# An antibody Fv against a LuxR-family regulator from Olsenella

A phenylalanine sits in a loop between helices, offering a broad aromatic ring for a partner to lie against. It belongs to our target, a LuxR-family transcriptional regulator from Olsenella, possibly just one domain of the protein. All structures and binding changes here come from calculation, with none measured.

Target: MAGQSVLEGEVLERATTLGGSVVTGDESALAPLSQREREVVRLVSEGLDNSQIAARLFLSEGTVRNHISAILAKLALRNRTQIAVFYYKRCQ

Starting antibody: VH: QVQLVESGPGRVKPSQTLSLTCTVSGDSISNSDYAWNWIRQPAGKELEWIGRIQSDGRTDYNPSLKSRVTISVDRSKNEFSLTLNSVTAADTAVYFCGRQKRGSGFAYWGQGTLVTVSS VL: AIQMTQSPSTLSASVGDRVTITCRASQDLDDNLAWYQQKPGKAPKLLIYDTSKLQSGVPTRFSGSGSGTEFTLTISSLQPDDFASYYCQQTDLGTTFGRGTKVEIK

Structure prediction before any mutation:
Amino acid sequence: MAGQSVLEGEVLERATTLGGSVVTGDESALAPLSQREREVVRLVSEGLDNSQIAARLFLSEGTVRNHISAILAKLALRNRTQIAVFYYKRCQ
Amino acid sequence: QVQLVESGPGRVKPSQTLSLTCTVSGDSISNSDYAWNWIRQPAGKELEWIGRIQSDGRTDYNPSLKSRVTISVDRSKNEFSLTLNSVTAADTAVYFCGRQKRGSGFAYWGQGTLVTVSS
Amino acid sequence: AIQMTQSPSTLSASVGDRVTITCRASQDLDDNLAWYQQKPGKAPKLLIYDTSKLQSGVPTRFSGSGSGTEFTLTISSLQPDDFASYYCQQTDLGTTFGRGTKVEIK
Repeated sequence: MAGQSVLEGEVLERATTLGGSVVTGDESALAPLSQREREVVRLVSEGLDNSQIAARLFLSEGTVRNHISAILAKLALRNRTQIAVFYYKRCQ
Repeated sequence: QVQLVESGPGRVKPSQTLSLTCTVSGDSISNSDYAWNWIRQPAGKELEWIGRIQSDGRTDYNPSLKSRVTISVDRSKNEFSLTLNSVTAADTAVYFCGRQKRGSGFAYWGQGTLVTVSS
Repeated sequence: AIQMTQSPSTLSASVGDRVTITCRASQDLDDNLAWYQQKPGKAPKLLIYDTSKLQSGVPTRFSGSGSGTEFTLTISSLQPDDFASYYCQQTDLGTTFGRGTKVEIK
């Protein structure tokens, strides 16, 4: 859809109607991130905490915290809430 | 001690389904600290991860095999199983099962079982 | 999928040599890298996990180092029992094995 940058609400609505799994949108804003880091962004945006993310990805919680720290640095964000906001504003 | 033993037929015909079972002793398949893996190795070739299953039934599959693979668990028998559909000669390999601790490699492996795909 | 490039594919060495095997990942793994030894007809044996942590029962001549995308297995003084194939494995997202390094007697 041309002009997806103009219809932020429509993009967010499509993502939420797919049951919390992001299968639509343009993830070009995540280009600085590794494949692993993009998966963590999606799970944070689904509302999972570090323990839940660790279980989902079969990683230690320490590794999850390190991924979140790297994501914050690479995207110039300050906290976990901003990751989810960034994702829905920029990738949906 | 923890032991994993693969079992199943040694030969499967092309286009049929390969089915293997890993019997676990000395540990519970319901232990949430571990994931249960299938790995294969064609003769003289590299190890290829097939997939894994966690205690809650969640699976992860190698994308190259995902369309043909199912991994399942039988808690009453303390076993987990591999089903690989539509096999060809390229699926001939030694198949291993392995236990993975979260965030780590595979410390325990079965001895492996050769599966030959031939007419 | 994460690509793993392992080198060299074959290495000839003598007892007592220092042996170094390298593994490069297409993505940052943090420290989620394991090393295995495999002898013909046997299952792989875990040597190193989390890049540098020695698995119980593994001799201290084995060590691992690296971070991110570059990782090294070192055998400080090769013993007769060390002639085998070695594999790296990433454990960060799913898993992928390197193609292996065969360490042969010279």

HC and LC denote the heavy and light chains, each numbered sequentially rather than by an antibody scheme. Residues without either label are the target's.

That phenylalanine is Phe58, initially surrounded by HC Ala35, Arg52, Gln54, Gln100 and Arg102. The light chain reaches the target's helical residues Gln35, Arg36, Asn66 and His67. Each variant is built on and compared with the current lead, beginning with this antibody.

## HC tyrosine 34 to tryptophan, LC leucine 29 to asparagine

HC Tyr34, in CDR-H1, grazes target Phe58, while LC Leu29, in CDR-L1, has no stable target contact. What do a larger ring and a polar amide do here?

Prediction: Computed binding goes down, and the variant is dropped. No reliable pose emerges. Either mutation might disturb its own loop, but contacts cannot tell us.

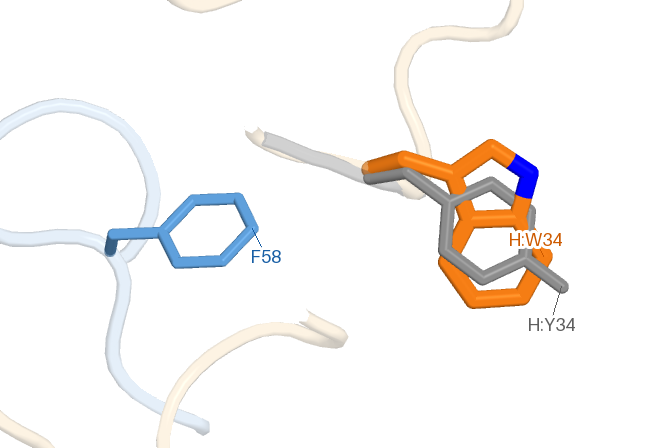
HC tyrosine 34 to tryptophan, overlaid on the earlier pose near Phe58, with the old side chain gray, the new orange and the target blue. These views use one predicted model apiece and draw its polar contacts as dashes; only those that persist from model to model count as bonds in the text.

## HC arginine 58 to phenylalanine, HC arginine 102 to aspartate, LC aspartate 31 to asparagine

HC Arg58, in CDR-H2, lies against the similarly charged target Arg56. HC Arg102, in CDR-H3, rests on Ala55, Phe58 and Leu59, and LC Asp31 brushes Thr63. How much do these charges matter?

Prediction: Computed binding is essentially unchanged, so the current lead stays. HC Phe58 still meets target Arg56, HC Asp102 only skims Phe58, Leu59 and Ser60, and LC Asn31 brushes Thr63. Relieved repulsion may offset lost packing.

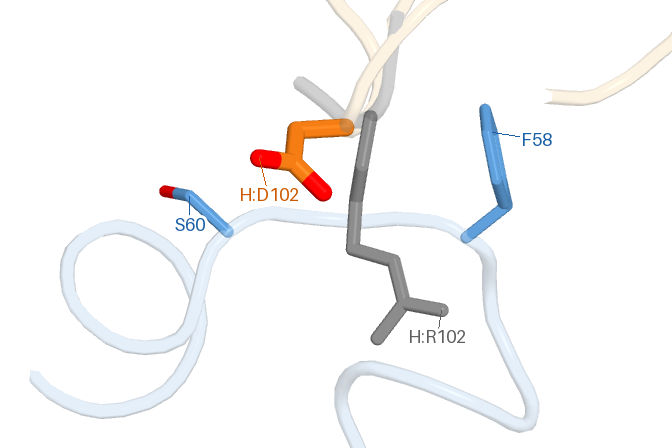
HC arginine 102 to aspartate near target Phe58 and Ser60, with the old binder overlaid on the new pose.

## LC aspartate 31 to asparagine, LC aspartate 92 to asparagine

LC Asp31 lightly touches Thr63. LC Asp92, in CDR-L3, lies against Arg36, forms a salt bridge with it and hydrogen-bonds to His67. What happens when both acids become amides?

Prediction: The pair is computed to be favorable and enters the current lead. LC Asn92 keeps a hydrogen bond to His67 and uses its backbone to bond with Arg36, while LC Asn31 still grazes Thr63. The salt bridge appears dispensable, perhaps because neutral groups cost less to strip of water.

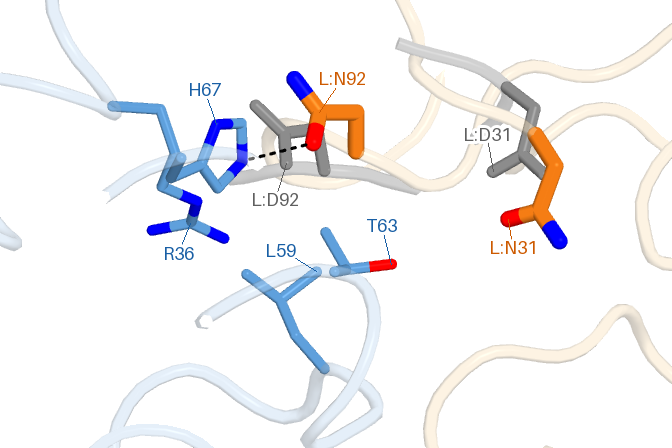
LC aspartates 31 and 92 to asparagine, with target Arg36, Thr63 and His67.

## HC arginine 102 to methionine, LC glycine 94 to aspartate

HC Arg102 covers Ala55, Phe58 and Leu59, and LC Gly94 just reaches Arg36. How do a neutral chain and an added acid fare?

Prediction: Predicted affinity decreases sharply, and neither mutation is kept. The variant cannot be placed with confidence. Losing glycine's flexibility could strain CDR-L3, though the heavy-chain mutation may be equally responsible.

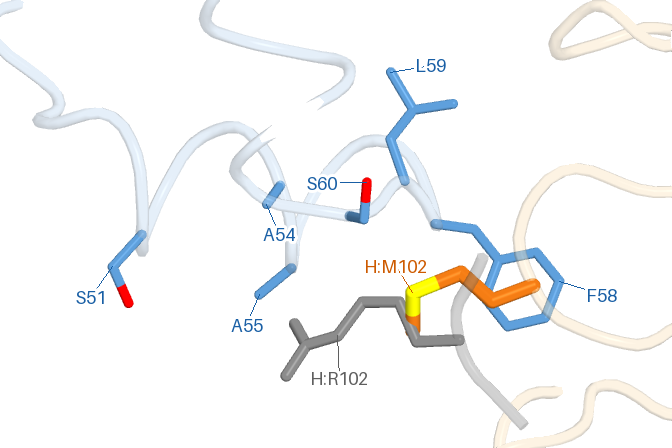
HC arginine 102 to methionine, with target Ala55, Phe58 and Leu59.

## HC arginine 52 to tyrosine, HC arginine 102 to leucine

Both arginines lie against target Phe58. HC Arg102 also meets Ala55 and Leu59, while HC Arg52, in CDR-H2, now sits near the positive Arg36. Does this patch prefer uncharged partners?

Prediction: The calculation strongly disfavors the variant, which is discarded without a dependable pose. Arginine can stack against aromatic rings, so replacing both may cost more than any relief from repulsion.

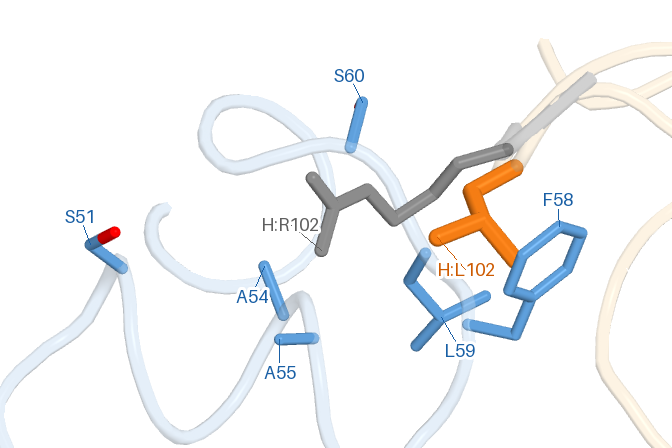
HC arginine 102 to leucine, overlaid on the earlier pose near target Ala55, Phe58 and Leu59.

## LC asparagine 32 to leucine, LC leucine 93 to tryptophan

LC Asn32 hydrogen-bonds to Thr63, and LC Leu93 rests on Gln35. What comes of more hydrophobic bulk?

Prediction: Computed binding goes down, leaving the current lead in place. LC Trp93 spreads across Gln35, Arg36 and Glu39, and LC Gln27 gains a hydrogen bond to Gln35. However, LC Leu32 merely brushes Leu59 and Thr63, and LC Asp30 trades its bonds to Thr63 and Asn66 for contact with His67. The lost polar interactions probably outweigh the gains.

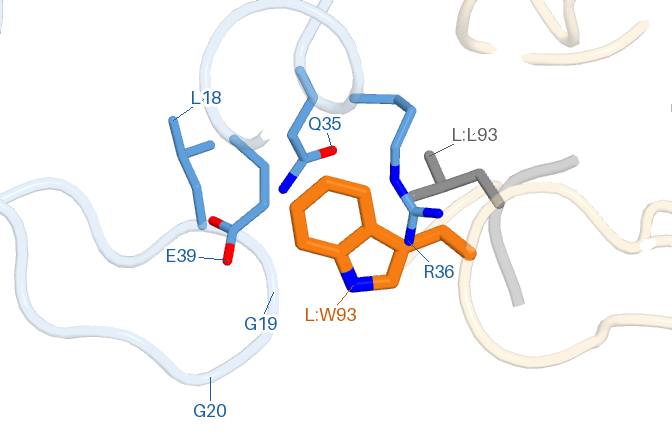
LC leucine 93 to tryptophan, with target Gln35, Arg36 and Glu39.

## HC arginine 52 to tyrosine, HC arginine 102 to asparagine, HC glycine 103 to arginine

HC Arg52 and Arg102 both contact target Phe58, and HC Gly103 skims Phe58, Leu59 and Ser60. Can an arginine serve one position further along CDR-H3?

Prediction: Predicted affinity decreases steeply, and the variant is set aside. No trustworthy pose is found. A large side chain replacing glycine may crowd the target loop, but the other mutations cloud that inference.

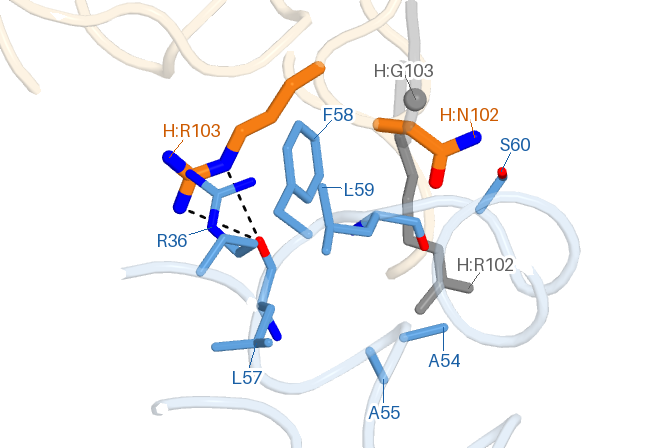
HC arginine 102 to asparagine and glycine 103 to arginine, with target Phe58, Leu59 and Ser60.

## HC tyrosine 34 to glutamine, HC arginine 58 to leucine, HC lysine 101 to tyrosine

HC Tyr34 and Lys101 only graze target Phe58, while HC Arg58 lies against Arg56. How sensitive are these positions?

Prediction: Predicted affinity holds about level, and the current lead is retained. HC Gln34 and Tyr101 still graze the ring, and HC Leu58 meets Arg56. Removing this like-charge pairing again brings no net gain, suggesting a tolerant edge.

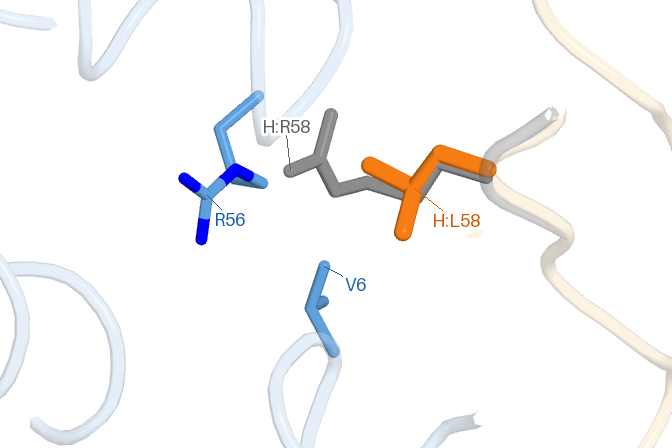
HC arginine 58 to leucine near target Val6 and Arg56, with the old binder overlaid on the new pose.

## HC arginine 102 to lysine, LC serine 52 to aspartate, LC asparagine 92 to leucine

HC Arg102 contacts Ala55, Phe58 and Leu59. LC Ser52, in CDR-L2, has no lasting contact, and LC Asn92 hydrogen-bonds to Arg36 and His67. What follows from a slimmer cation, a new acid and a nonpolar branch?

Prediction: Computed binding goes up, and all three are carried forward. HC Lys102 retains Phe58 and Leu59, while LC Asp52 stays clear of the target. LC Leu92 gives up the His67 bond, keeps its backbone bond to Arg36 and nestles against Arg36, Leu59 and His67. LC Leu93 also gains contact with Arg36. Better nonpolar packing is a plausible cause, though no mutation is isolated.

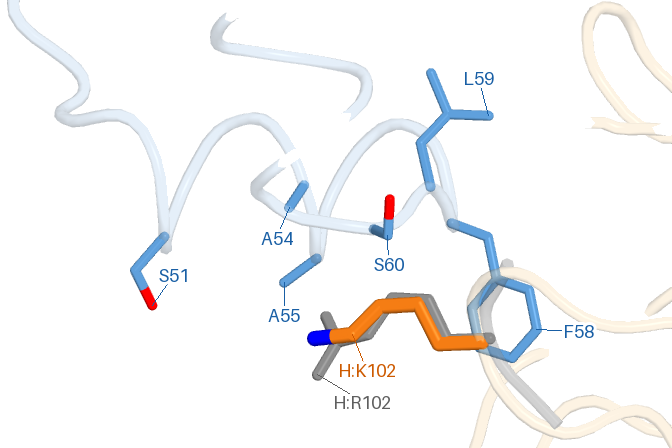
HC arginine 102 to lysine, with target Ala55, Phe58 and Leu59.

## LC asparagine 31 to leucine, LC threonine 95 to valine

LC Asn31 brushes Thr63, and LC Thr95, in CDR-L3, makes no consistent target contact. Does polarity matter at these outlying positions?

Prediction: Predicted affinity increases, making this the current lead. Neither new residue touches the target consistently, so contacts do not explain the gain.

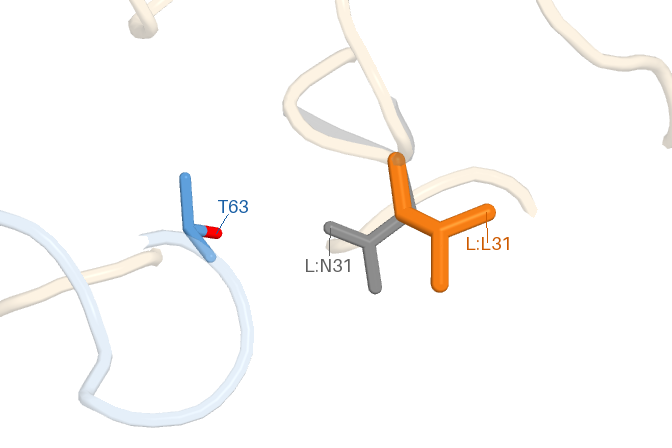
LC asparagine 31 to leucine, with target Thr63.

## HC glycine 103 to valine, LC aspartate 30 to glycine, LC asparagine 32 to aspartate

HC Gly103 skims Ser60. LC Asp30 lies against Asn66 and hydrogen-bonds to it, while LC Asn32 bonds to Thr63. How does the interface respond to this reshuffle?

Prediction: The combination is computed to be highly unfavorable and is dropped. Its pose is uncertain. Glycine cannot supply the side-chain bond to Asn66, and aspartate lacks asparagine's amide donor, so CDR-L1 may lose its hold.

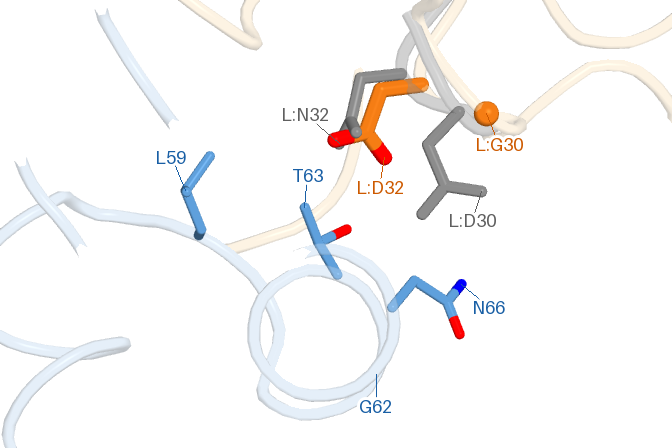
LC aspartate 30 to glycine and asparagine 32 to aspartate, overlaid on the earlier pose near target Thr63 and Asn66.

## LC aspartate 30 to glycine, LC threonine 91 to glutamate, LC leucine 92 to methionine

LC Asp30 bonds to Asn66, LC Thr91 grazes Leu59, and LC Leu92 fits against Arg36, Leu59 and His67. What if the acid moves and the leucine gives way to an unbranched chain?

Prediction: Computed binding goes down substantially, so the current lead stands. LC Gly30 makes no stable contact, and LC Glu91 only grazes Leu59. LC Met92 keeps the backbone bond to Arg36 but packs against His67 alone. Both polar and nonpolar losses likely contribute.

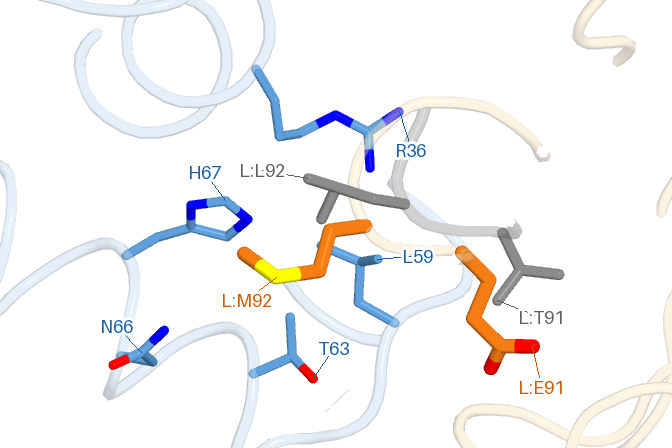
LC leucine 92 to methionine and threonine 91 to glutamate, with target Arg36, Leu59 and His67.

## HC aspartate 33 to methionine, HC lysine 102 to methionine, LC leucine 92 to tryptophan

HC Asp33 brushes target Phe58, HC Lys102 rests on Phe58 and Leu59, and LC Leu92 meets Arg36, Leu59 and His67. Is extra hydrophobic surface useful here?

Prediction: The variant is heavily disfavored by the calculation and is not kept. Both methionines preserve the earlier contacts, LC Trp92 adds Thr63, and LC Asp30 gains His67. Contacts leave the decline unexplained, though lost charges or an oversized ring could matter.

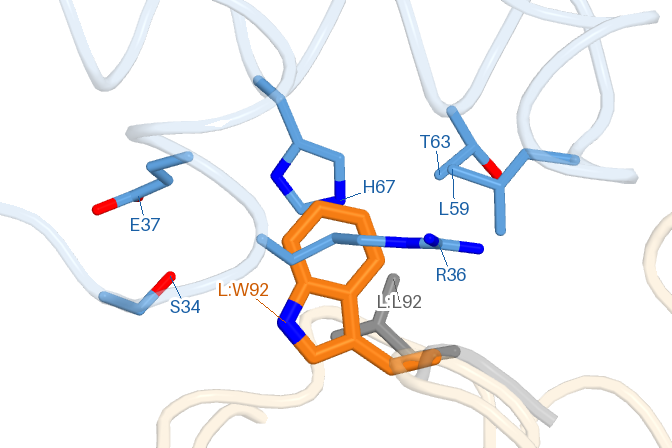
LC leucine 92 to tryptophan, with target Arg36, Leu59, Thr63 and His67.

## HC tyrosine 34 to tryptophan, LC aspartate 30 to glutamate, LC threonine 91 to aspartate

HC Tyr34 grazes target Phe58, LC Asp30 bonds to Asn66, and LC Thr91 brushes Leu59. How do a bigger ring, a longer acid and an extra charge combine?

Prediction: Predicted affinity decreases markedly, and the variant is abandoned. No convincing pose results. Glutamate may overreach Asn66, although each other mutation also echoes an earlier disfavored variant.

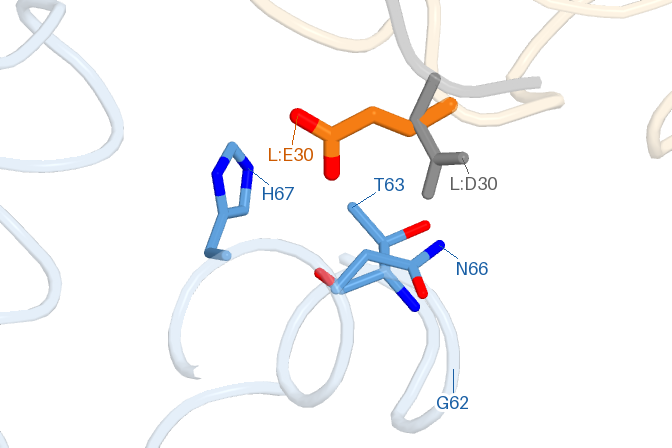
LC aspartate 30 to glutamate, with target Thr63, Asn66 and His67.

## HC aspartate 33 to tyrosine, HC lysine 102 to asparagine, LC leucine 93 to aspartate

HC Asp33 skims target Phe58, HC Lys102 lies on Phe58 and Leu59, and LC Leu93 covers Gln35 and Arg36. What do an added ring and shorter polar side chains bring?

Prediction: Computed binding goes far down, and the current lead remains. The pose shifts: HC Tyr33 brushes Ser51, Gln52 and Ala55, HC Asn102 moves to Ala54 and Ala55, and LC Asp93 loses steady contact. HC Gly103 gains a backbone bond to Leu59, and LC Asp30 bonds to Thr63, but these apparently cannot repay the lost packing.

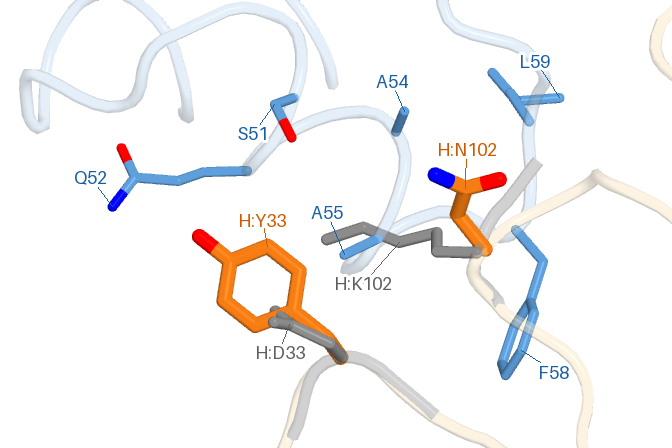
HC lysine 102 to asparagine and aspartate 33 to tyrosine near target Ala54, Ala55 and Phe58, with the old binder overlaid on the new pose.

## What this target wants from a binder

The best design carries HC Lys102 with LC Leu31, Asp52, Leu92 and Val95. Its predicted binding is far better than the starting antibody's, with moderate confidence in the modelled interface.

Final antibody: VH: QVQLVESGPGRVKPSQTLSLTCTVSGDSISNSDYAWNWIRQPAGKELEWIGRIQSDGRTDYNPSLKSRVTISVDRSKNEFSLTLNSVTAADTAVYFCGRQKKGSGFAYWGQGTLVTVSS VL: AIQMTQSPSTLSASVGDRVTITCRASQDLDLNLAWYQQKPGKAPKLLIYDTDKLQSGVPTRFSGSGSGTEFTLTISSLQPDDFASYYCQQTLLGVTFGRGTKVEIK

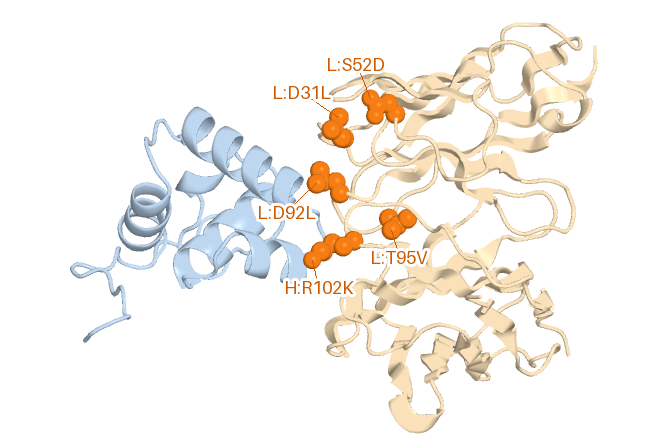
The final complex, with the target pale blue, the binder pale orange and side chains differing from the start as orange spheres.

The predictions favor enclosing target Phe58 with small HC Ala35, the amides of HC Gln54 and Gln100, and long cations at HC 52 and 102. That charge preference is tentative, since one variant tolerates HC Asp102. HC 58 accepts arginine, phenylalanine or leucine.

On the light chain, they favor short polar partners, LC Asp30 for Asn66 and LC Asn32 for Thr63. Medium-sized nonpolar residues suit the neighboring surface, with LC Leu92 against Arg36, Leu59 and His67, and LC Leu93 against Gln35 and Arg36.

The calculations discourage tryptophan at HC 34, LC 92 or LC 93, acids at LC 91 or 93, and replacing HC Gly103 or LC Gly94. These warnings all come from combined mutations, so none is established individually. Overall, the predictions favor preserving the CDR-L1 hydrogen bonds and fitting the surface closely over simply adding bulk.